# Ranking minibinder variants against an aminoglycoside nucleotidyltransferase

The target is an aminoglycoside nucleotidyltransferase from Cyanophyceae.

Target sequence: MNDAVSENHIQALKFIIPIFEEHNITYRITGGLAGNLYGSHWELHDIDIEVARKDIELVAELFKEYIAIDLMRIVDDEFDLFMMTLVIHGVDVEINQAEEAFIYHHDTPVKLDDDLSVFNTFYYEGLRLKVKPLKQIIEYKELLGRHQDVIDLITLTS

Starting binder: MSEERLRLFKEFRELTRKLVAEFPQKVVMRFVKERREAKGKTAKEKLEFLKAFIERAEKERAQ

Predicted complex (target, then binder):
Amino acid sequence: MNDAVSENHIQALKFIIPIFEEHNITYRITGGLAGNLYGSHWELHDIDIEVARKDIELVAELFKEYIAIDLMRIVDDEFDLFMMTLVIHGVDVEINQAEEAFIYHHDTPVKLDDDLSVFNTFYYEGLRLKVKPLKQIIEYKELLGRHQDVIDLITLTS
Amino acid sequence: MSEERLRLFKEFRELTRKLVAEFPQKVVMRFVKERREAKGKTAKEKLEFLKAFIERAEKERAQ
Repeated sequence: MNDAVSENHIQALKFIIPIFEEHNITYRITGGLAGNLYGSHWELHDIDIEVARKDIELVAELFKEYIAIDLMRIVDDEFDLFMMTLVIHGVDVEINQAEEAFIYHHDTPVKLDDDLSVFNTFYYEGLRLKVKPLKQIIEYKELLGRHQDVIDLITLTS
Repeated sequence: MSEERLRLFKEFRELTRKLVAEFPQKVVMRFVKERREAKGKTAKEKLEFLKAFIERAEKERAQ
């Protein structure tokens, strides 16, 4: 693990993950933190967590005092999904719905992978983390046209 | 959380709720995307970014 993950990021995870486990929230870590866990050196800004549709309203209720941007449907030229933003220990935590969501690739909707039972387990800072498989993160970045991210992540598959 | 951080957070949340209530979703989405790229890390910096964004959005709407 590189030093891109700050103490505040660790404290945010130590607050969130035990609550997710206590309430049986179906989740996977994705985004920049997942990349860092697989070995990337990307600067880490926010924590990205995908959750199941069945759980996203419960997450909003459990963390309601930390919501900075309310749960809402995001529809634009890249996305059609539900998302909310929390702030915990000064860290933005973006929670999105992984199921029944779409992204657009050249104006064509592509359904996001919604099988959250497929994950890799990482043991990090005393936490057991469920993390989106690296291949799926690469596919997501490809669909969004984020070519440099794809190049960076492919080097980790070796 | 300090009393100052809590006050800044509550103000931030009230302003995001104002943004969501008063502007079209594509304006709200522009804020979300710009915030992901913004470099400010403190509660105060994040609040000032949101205030500046709202000010610009209000000027655009008035034109």

All structures and binding effects described here are computed predictions, which only experiments could confirm.

## Design 1: Arg36→Phe

Q: In the starting binder, the first parent, Arg36 of helix 2 forms salt bridges with target Asp46, Asp48 and Glu94. What happens with Arg36→Phe?

A: The prediction is essentially unchanged, and the parent stays. Phe36 only grazes target Met83 and Glu94, which suggests that the arginine's salt bridges add little net benefit.

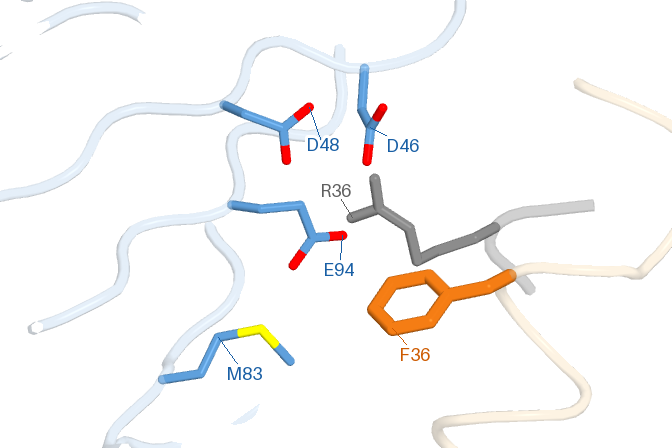
Arg36→Phe is shown with the old side chain in gray, the new one in orange, and target Asp46, Asp48, Met83 and Glu94 in blue. In every panel, a dashed line is a polar contact in that particular model; a bond that most other predictions lack is treated as absent in the text.

## Design 2: Gln25→Leu

Q: Binder Gln25, in helix 2, hydrogen-bonds to the backbone of target Arg73. How does Gln25→Leu fare?

A: It comes out behind in the prediction and is dropped. Leu25 just brushes target Arg73, and binder Lys33 and Arg36 lose some salt bridges. A likely cause is that leucine's side chain cannot hydrogen-bond.

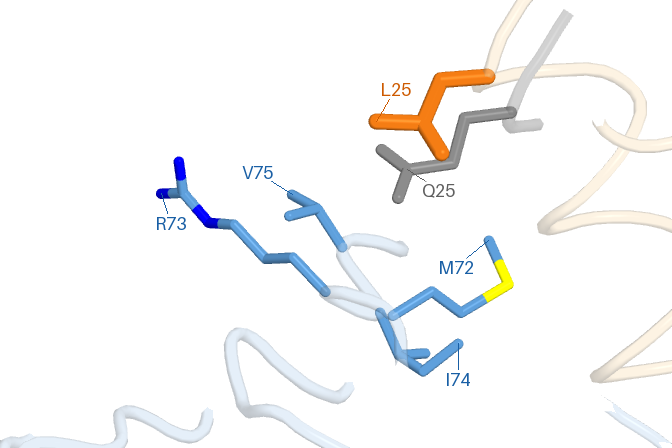
Gln25→Leu is shown beside target Met72, Arg73, Ile74 and Val75.

## Design 3: Lys46→Met

Q: From helix 3, binder Lys46 makes a salt bridge with target Asp92 and a hydrogen bond to the backbone of target Gly90. What does Lys46→Met do?

A: The design is predicted to bind much more weakly, so lysine stays. Met46 finds no lasting partner on the target. Methionine has a similar shape, so the charged amino group is probably what matters.

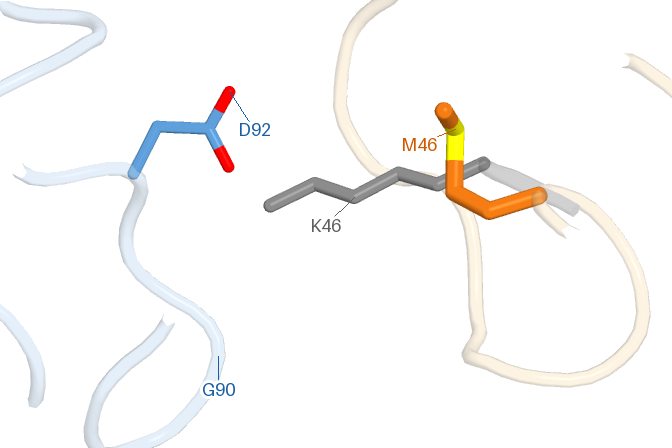
Lys46→Met is shown with target Gly90 and Asp92.

## Design 4: Arg36→Tyr

Q: The parent's Arg36 still pairs with target Asp46, Asp48 and Glu94. How does Arg36→Tyr compare?

A: The two are about level by the score, and the parent is kept. Tyr36 makes only glancing contact with target Arg146. As with phenylalanine, the charge at this position appears dispensable.

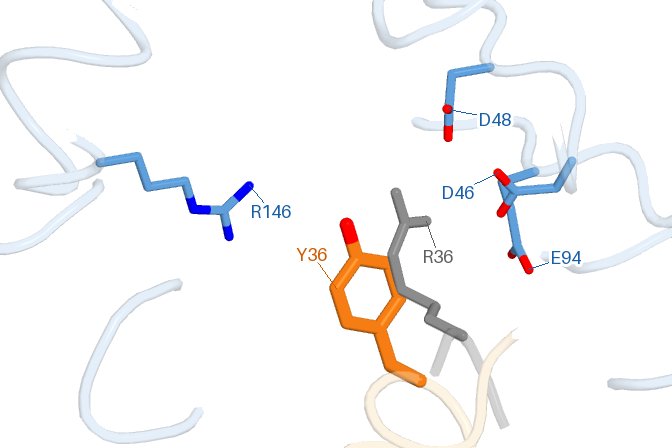
Arg36→Tyr is shown among target Asp46, Asp48, Glu94 and Arg146.

## Design 5: Gln25→Met + Val28→Ala

Q: In binder helix 2, Gln25 bonds to the backbone of target Arg73, and Val28 rests against target Met72. What follows from Gln25→Met + Val28→Ala?

A: The pair is strongly disfavored by the calculation and is discarded. The binder can no longer be placed reliably on the target. Giving up a polar amide and some hydrophobic bulk together may be responsible, but their effects cannot be separated.

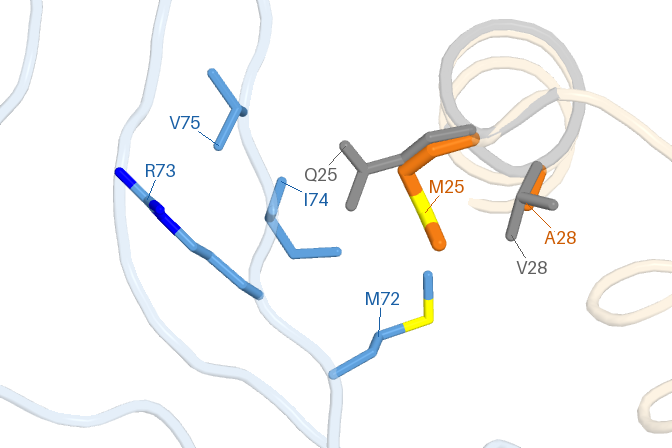
Gln25→Met + Val28→Ala is laid onto the parent's pose, near target Met72, Arg73, Ile74 and Val75.

## Design 6: Arg5→Glu

Q: Binder Arg5, in helix 1, has no persistent contact with the target. What is the effect of the charge reversal Arg5→Glu?

A: The predicted effect is positive, and this design becomes the parent. Glu5 does not engage the target either, though binder Arg17 now lies against target Asp70, and binder Met29 against target Phe79. Direct contacts at position 5 do not explain the gain.

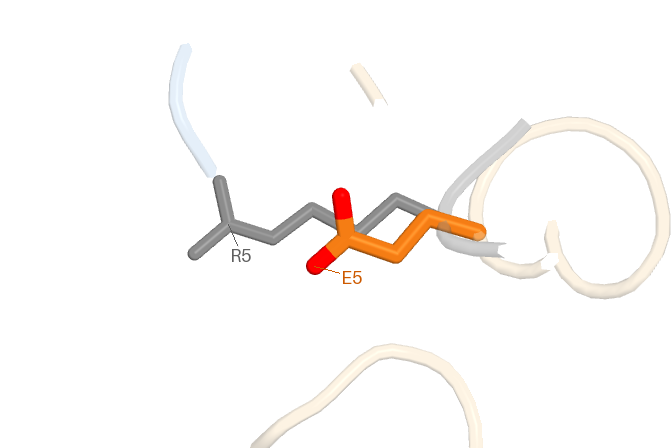
Arg5→Glu is shown with no target residue near enough to draw.

## Design 7: Arg17→Phe

Q: Binder Arg17, in helix 1, lies against target Asp70 and forms a salt bridge with it. How does Arg17→Phe rank?

A: It is far inferior by the score, and arginine is retained. No dependable binding arrangement emerges. An aromatic ring cannot balance the aspartate's charge, so this salt bridge may matter much more than those of binder Arg36.

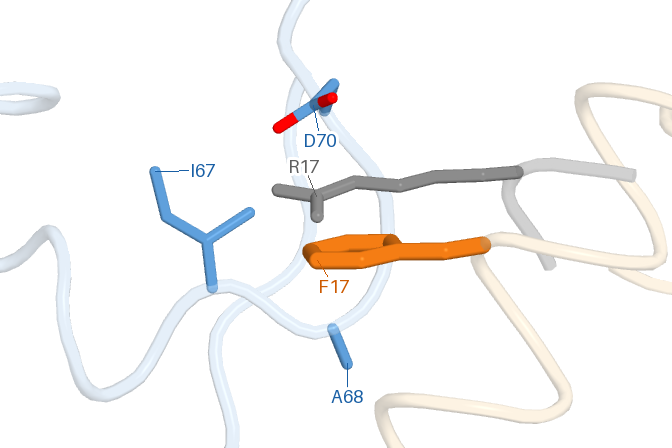
Arg17→Phe is shown with target Ile67, Ala68 and Asp70.

## Design 8: Arg13→Met + Lys46→Asn

Q: Binder Arg13, in helix 1, hydrogen-bonds to the backbone of target Glu65, while binder Lys46 holds target Gly90 and Asp92. What comes of Arg13→Met + Lys46→Asn?

A: The design falls far behind in the prediction and is set aside. Its position on the target is uncertain. Judging from Design 3, losing the lysine could be enough, so the cost of replacing Arg13 is unknown.

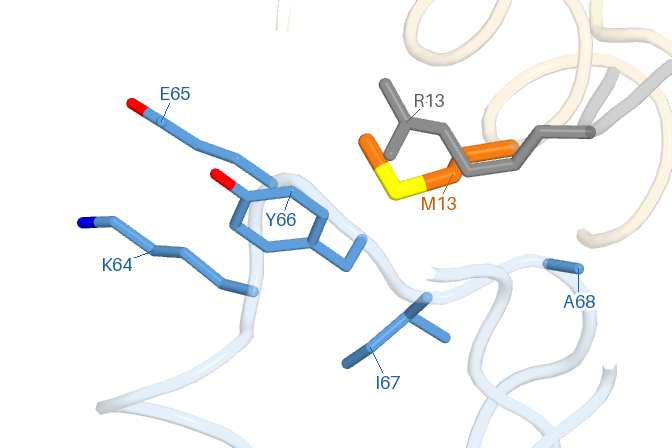
Arg13→Met is shown along target residues Lys64 to Ala68.

## Design 9: Thr16→Leu

Q: Binder Thr16, in helix 1, hydrogen-bonds to the backbone of target Ala68 and touches target Ile69. What does Thr16→Leu bring?

A: Much weaker binding is predicted, so threonine stays. The modelled complex has no well-defined arrangement. Leucine lacks the hydroxyl and may be too bulky this close to the target backbone.

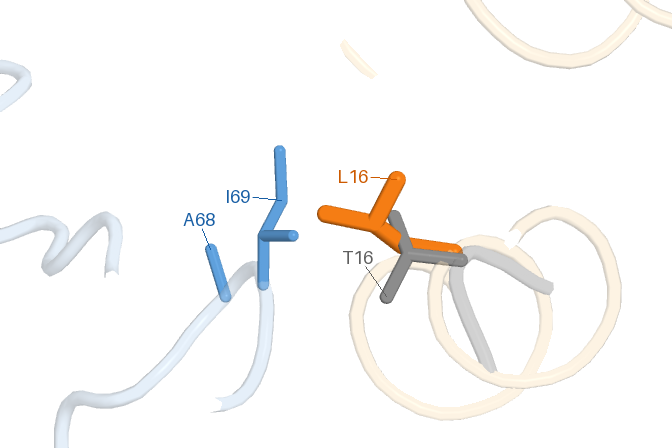
Thr16→Leu is laid onto the parent's pose, beside target Ala68 and Ile69.

## Design 10: Lys39→Thr

Q: Lys39, in a binder loop, forms a salt bridge with target Glu43. Where does Lys39→Thr land?

A: The calculation has no clear preference, and the parent stands. Thr39 keeps no regular contact with the target. A salt bridge from a loop may be worth little, as exposed charges are already well solvated by water.

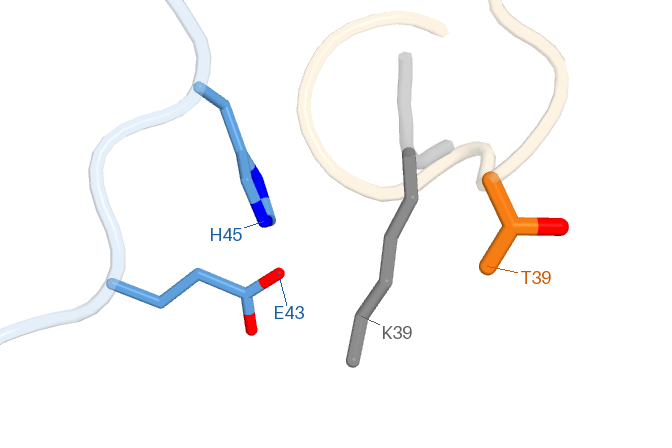
Lys39→Thr is shown with target Glu43 and His45.

## Design 11: Phe9→Val

Q: Binder Phe9, in helix 1, sits against target Tyr66, Ile67, Ala68 and Val87. How does Phe9→Val fare?

A: It is predicted to bind more tightly and becomes the parent. Val9 keeps only target Tyr66 and Val87, but binder Met1 now reaches target Tyr66, Ile88 and His89, while some helix 2 contacts lapse. The smaller side chain plausibly lets the start of the binder settle closer.

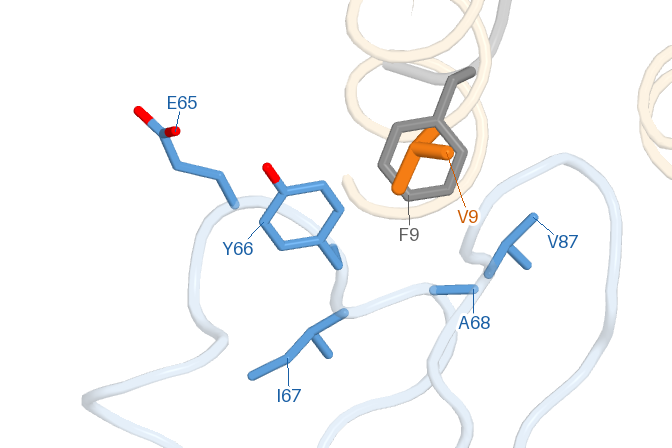
Phe9→Val is shown with target Glu65 to Ala68 and Val87.

## Design 12: Val9→Trp

Q: The parent's Val9 contacts target Tyr66 and Val87. What happens with Val9→Trp?

A: The predicted effect is strongly negative, and valine is kept. Trp9 meets target Val87 and Gly90, and helix 1 gains contacts further along, but binder Met1 and Leu6 both lose target Tyr66. The large ring probably levers this end of the helix away.

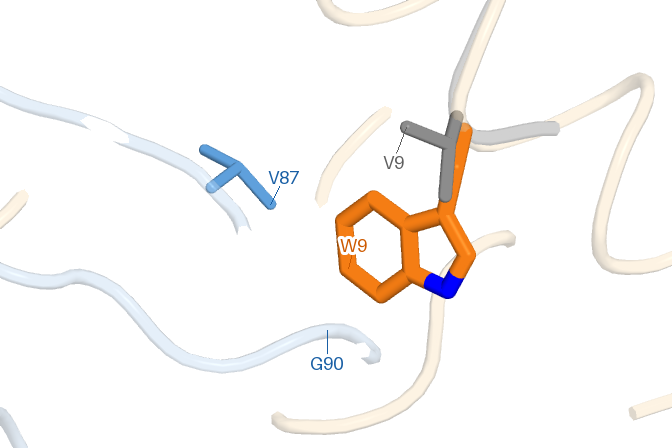
Val9→Trp is shown near target Val87 and Gly90, with the parent laid onto the new pose.

## Design 13: Val9→Tyr

Q: With binder Val9 again resting on target Tyr66 and Val87, how does Val9→Tyr compare?

A: The calculation heavily disfavors it, leaving the parent in place. Tyr9 retains only target Val87. Binder Met1 loses target Ile88 and His89, and binder Leu6 loses target Tyr66. Valine outranks every aromatic residue tried here, which points to limited room.

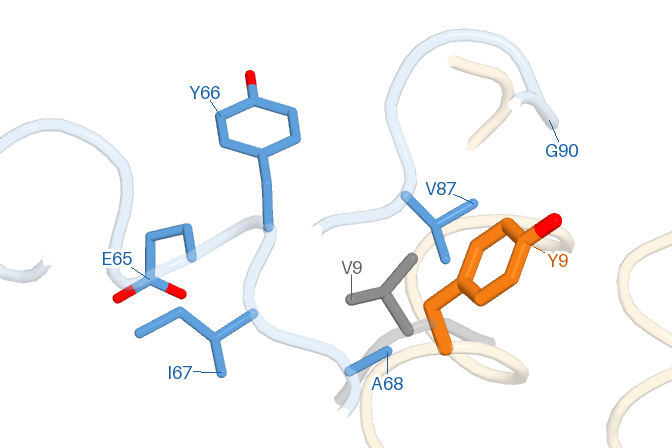
Val9→Tyr is shown with target Glu65 to Ala68, Val87 and Gly90.

## Design 14: Leu6→Tyr

Q: Binder Leu6, in helix 1, leans on target Tyr66. What does Leu6→Tyr do?

A: This design is inferior by the score and is not kept. Tyr6 instead touches and hydrogen-bonds to target Glu65. Binder Arg13 loses its bond to that residue's backbone, and binder Met1 leaves target Ile88 and His89. The new polar contact apparently does not repay these losses.

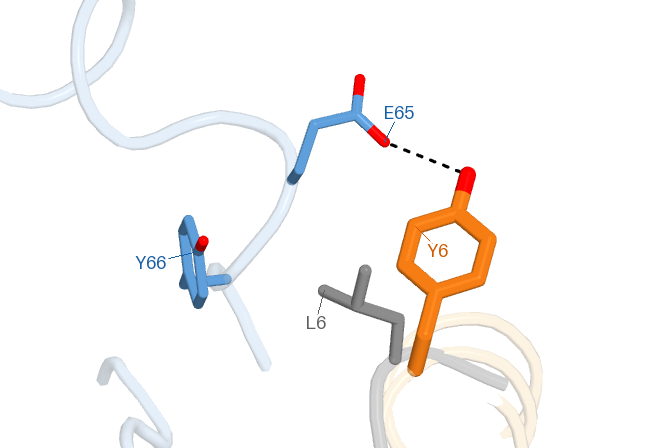
Leu6→Tyr is shown beside target Glu65 and Tyr66.

## Design 15: Thr16→Ile + Arg17→Lys

Q: Binder Thr16 bonds to the backbone of target Ala68, and binder Arg17 pairs with target Asp70. How does Thr16→Ile + Arg17→Lys rank?

A: It is predicted to bind more weakly, so neither substitution is carried forward. Ile16 touches target Ile69 without the hydrogen bond, and Lys17 hardly reaches target Asp70. Binder Arg13 takes over that salt bridge but gives up backbone bonds to target Glu65 and Ile67. The disturbed polar network is a likely cause, and either substitution could be responsible.

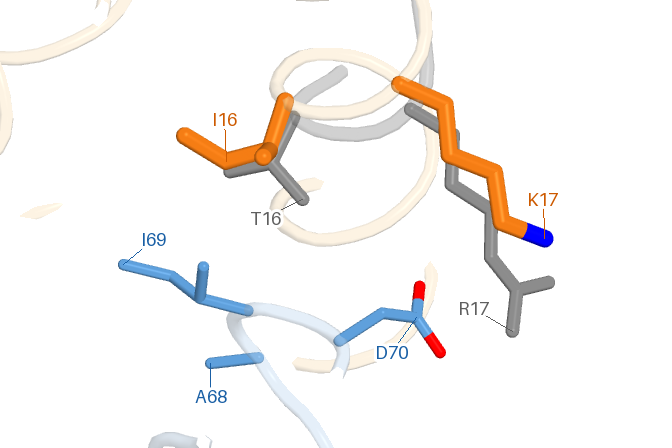
Thr16→Ile + Arg17→Lys is shown with target Ala68, Ile69 and Asp70.

## Design 16: Phe12→His + Val32→Leu

Q: Binder Phe12, in helix 1, rests on target Ala68, while binder Val32, in helix 2, grazes target Ile74. What follows from Phe12→His + Val32→Leu?

A: The pair comes out ahead in the prediction, and both are kept. His12 hydrogen-bonds to the backbone of target Ala68 and lies against that residue and its neighbor Ile69. Leu32 covers target Ile69 and Met72. The added bond and the fuller hydrophobic packing could each help, but neither substitution is tested alone.

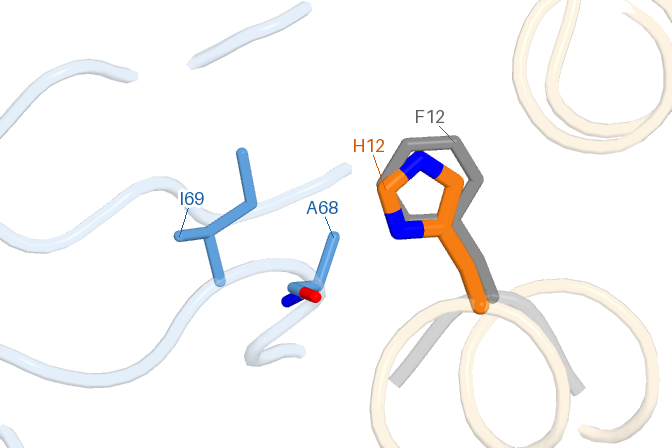
Phe12→His is shown with target Ala68 and Ile69.

## The best design and what the target wants

Design 16 is the best overall. It carries Arg5→Glu + Phe9→Val + Phe12→His + Val32→Leu, is far superior to the start by the score, and has a confidently predicted interface.

Final binder: MSEEELRLVKEHRELTRKLVAEFPQKVVMRFLKERREAKGKTAKEKLEFLKAFIERAEKERAQ

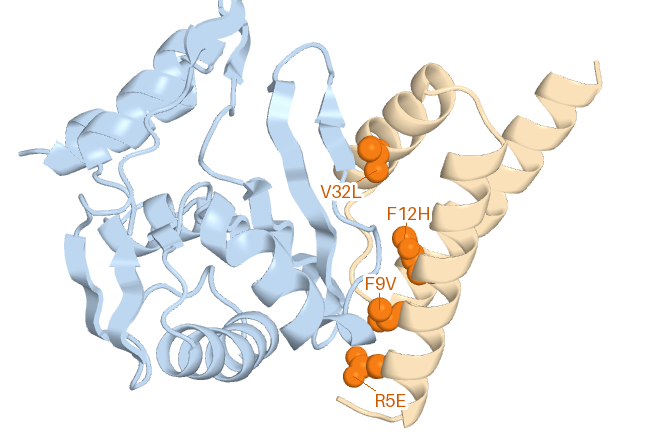
The whole final complex is shown with the target in pale blue, the binder in pale orange, and the side chains that differ from the start as orange spheres.

The predictions favor a binder that follows the target from Lys64 to Asp70 with helix 1, offering hydrogen bonds to its backbone. In the final model, binder His12 and Arg13 supply those bonds, while Thr16 rests on target Ile69. They also favor positive side chains at two anchors: binder Arg17 at target Asp70, and binder Lys46 at target Gly90 and Asp92. The charges at binder positions 36 and 39 appear optional, and glutamate is preferred to arginine at position 5.

Hydrophobic side chains are favored where their size suits the space. A small one at binder position 9 fits against target Tyr66 and Val87, with binder Met1 and Leu6 also covering that tyrosine. Binder Leu32, favored together with His12, meets target Ile69 and Met72.

On the binder, the calculations argue against aromatic rings at position 9, tyrosine at 6, leucine in place of Thr16 or Gln25, and uncharged replacements for Arg17 or Lys46.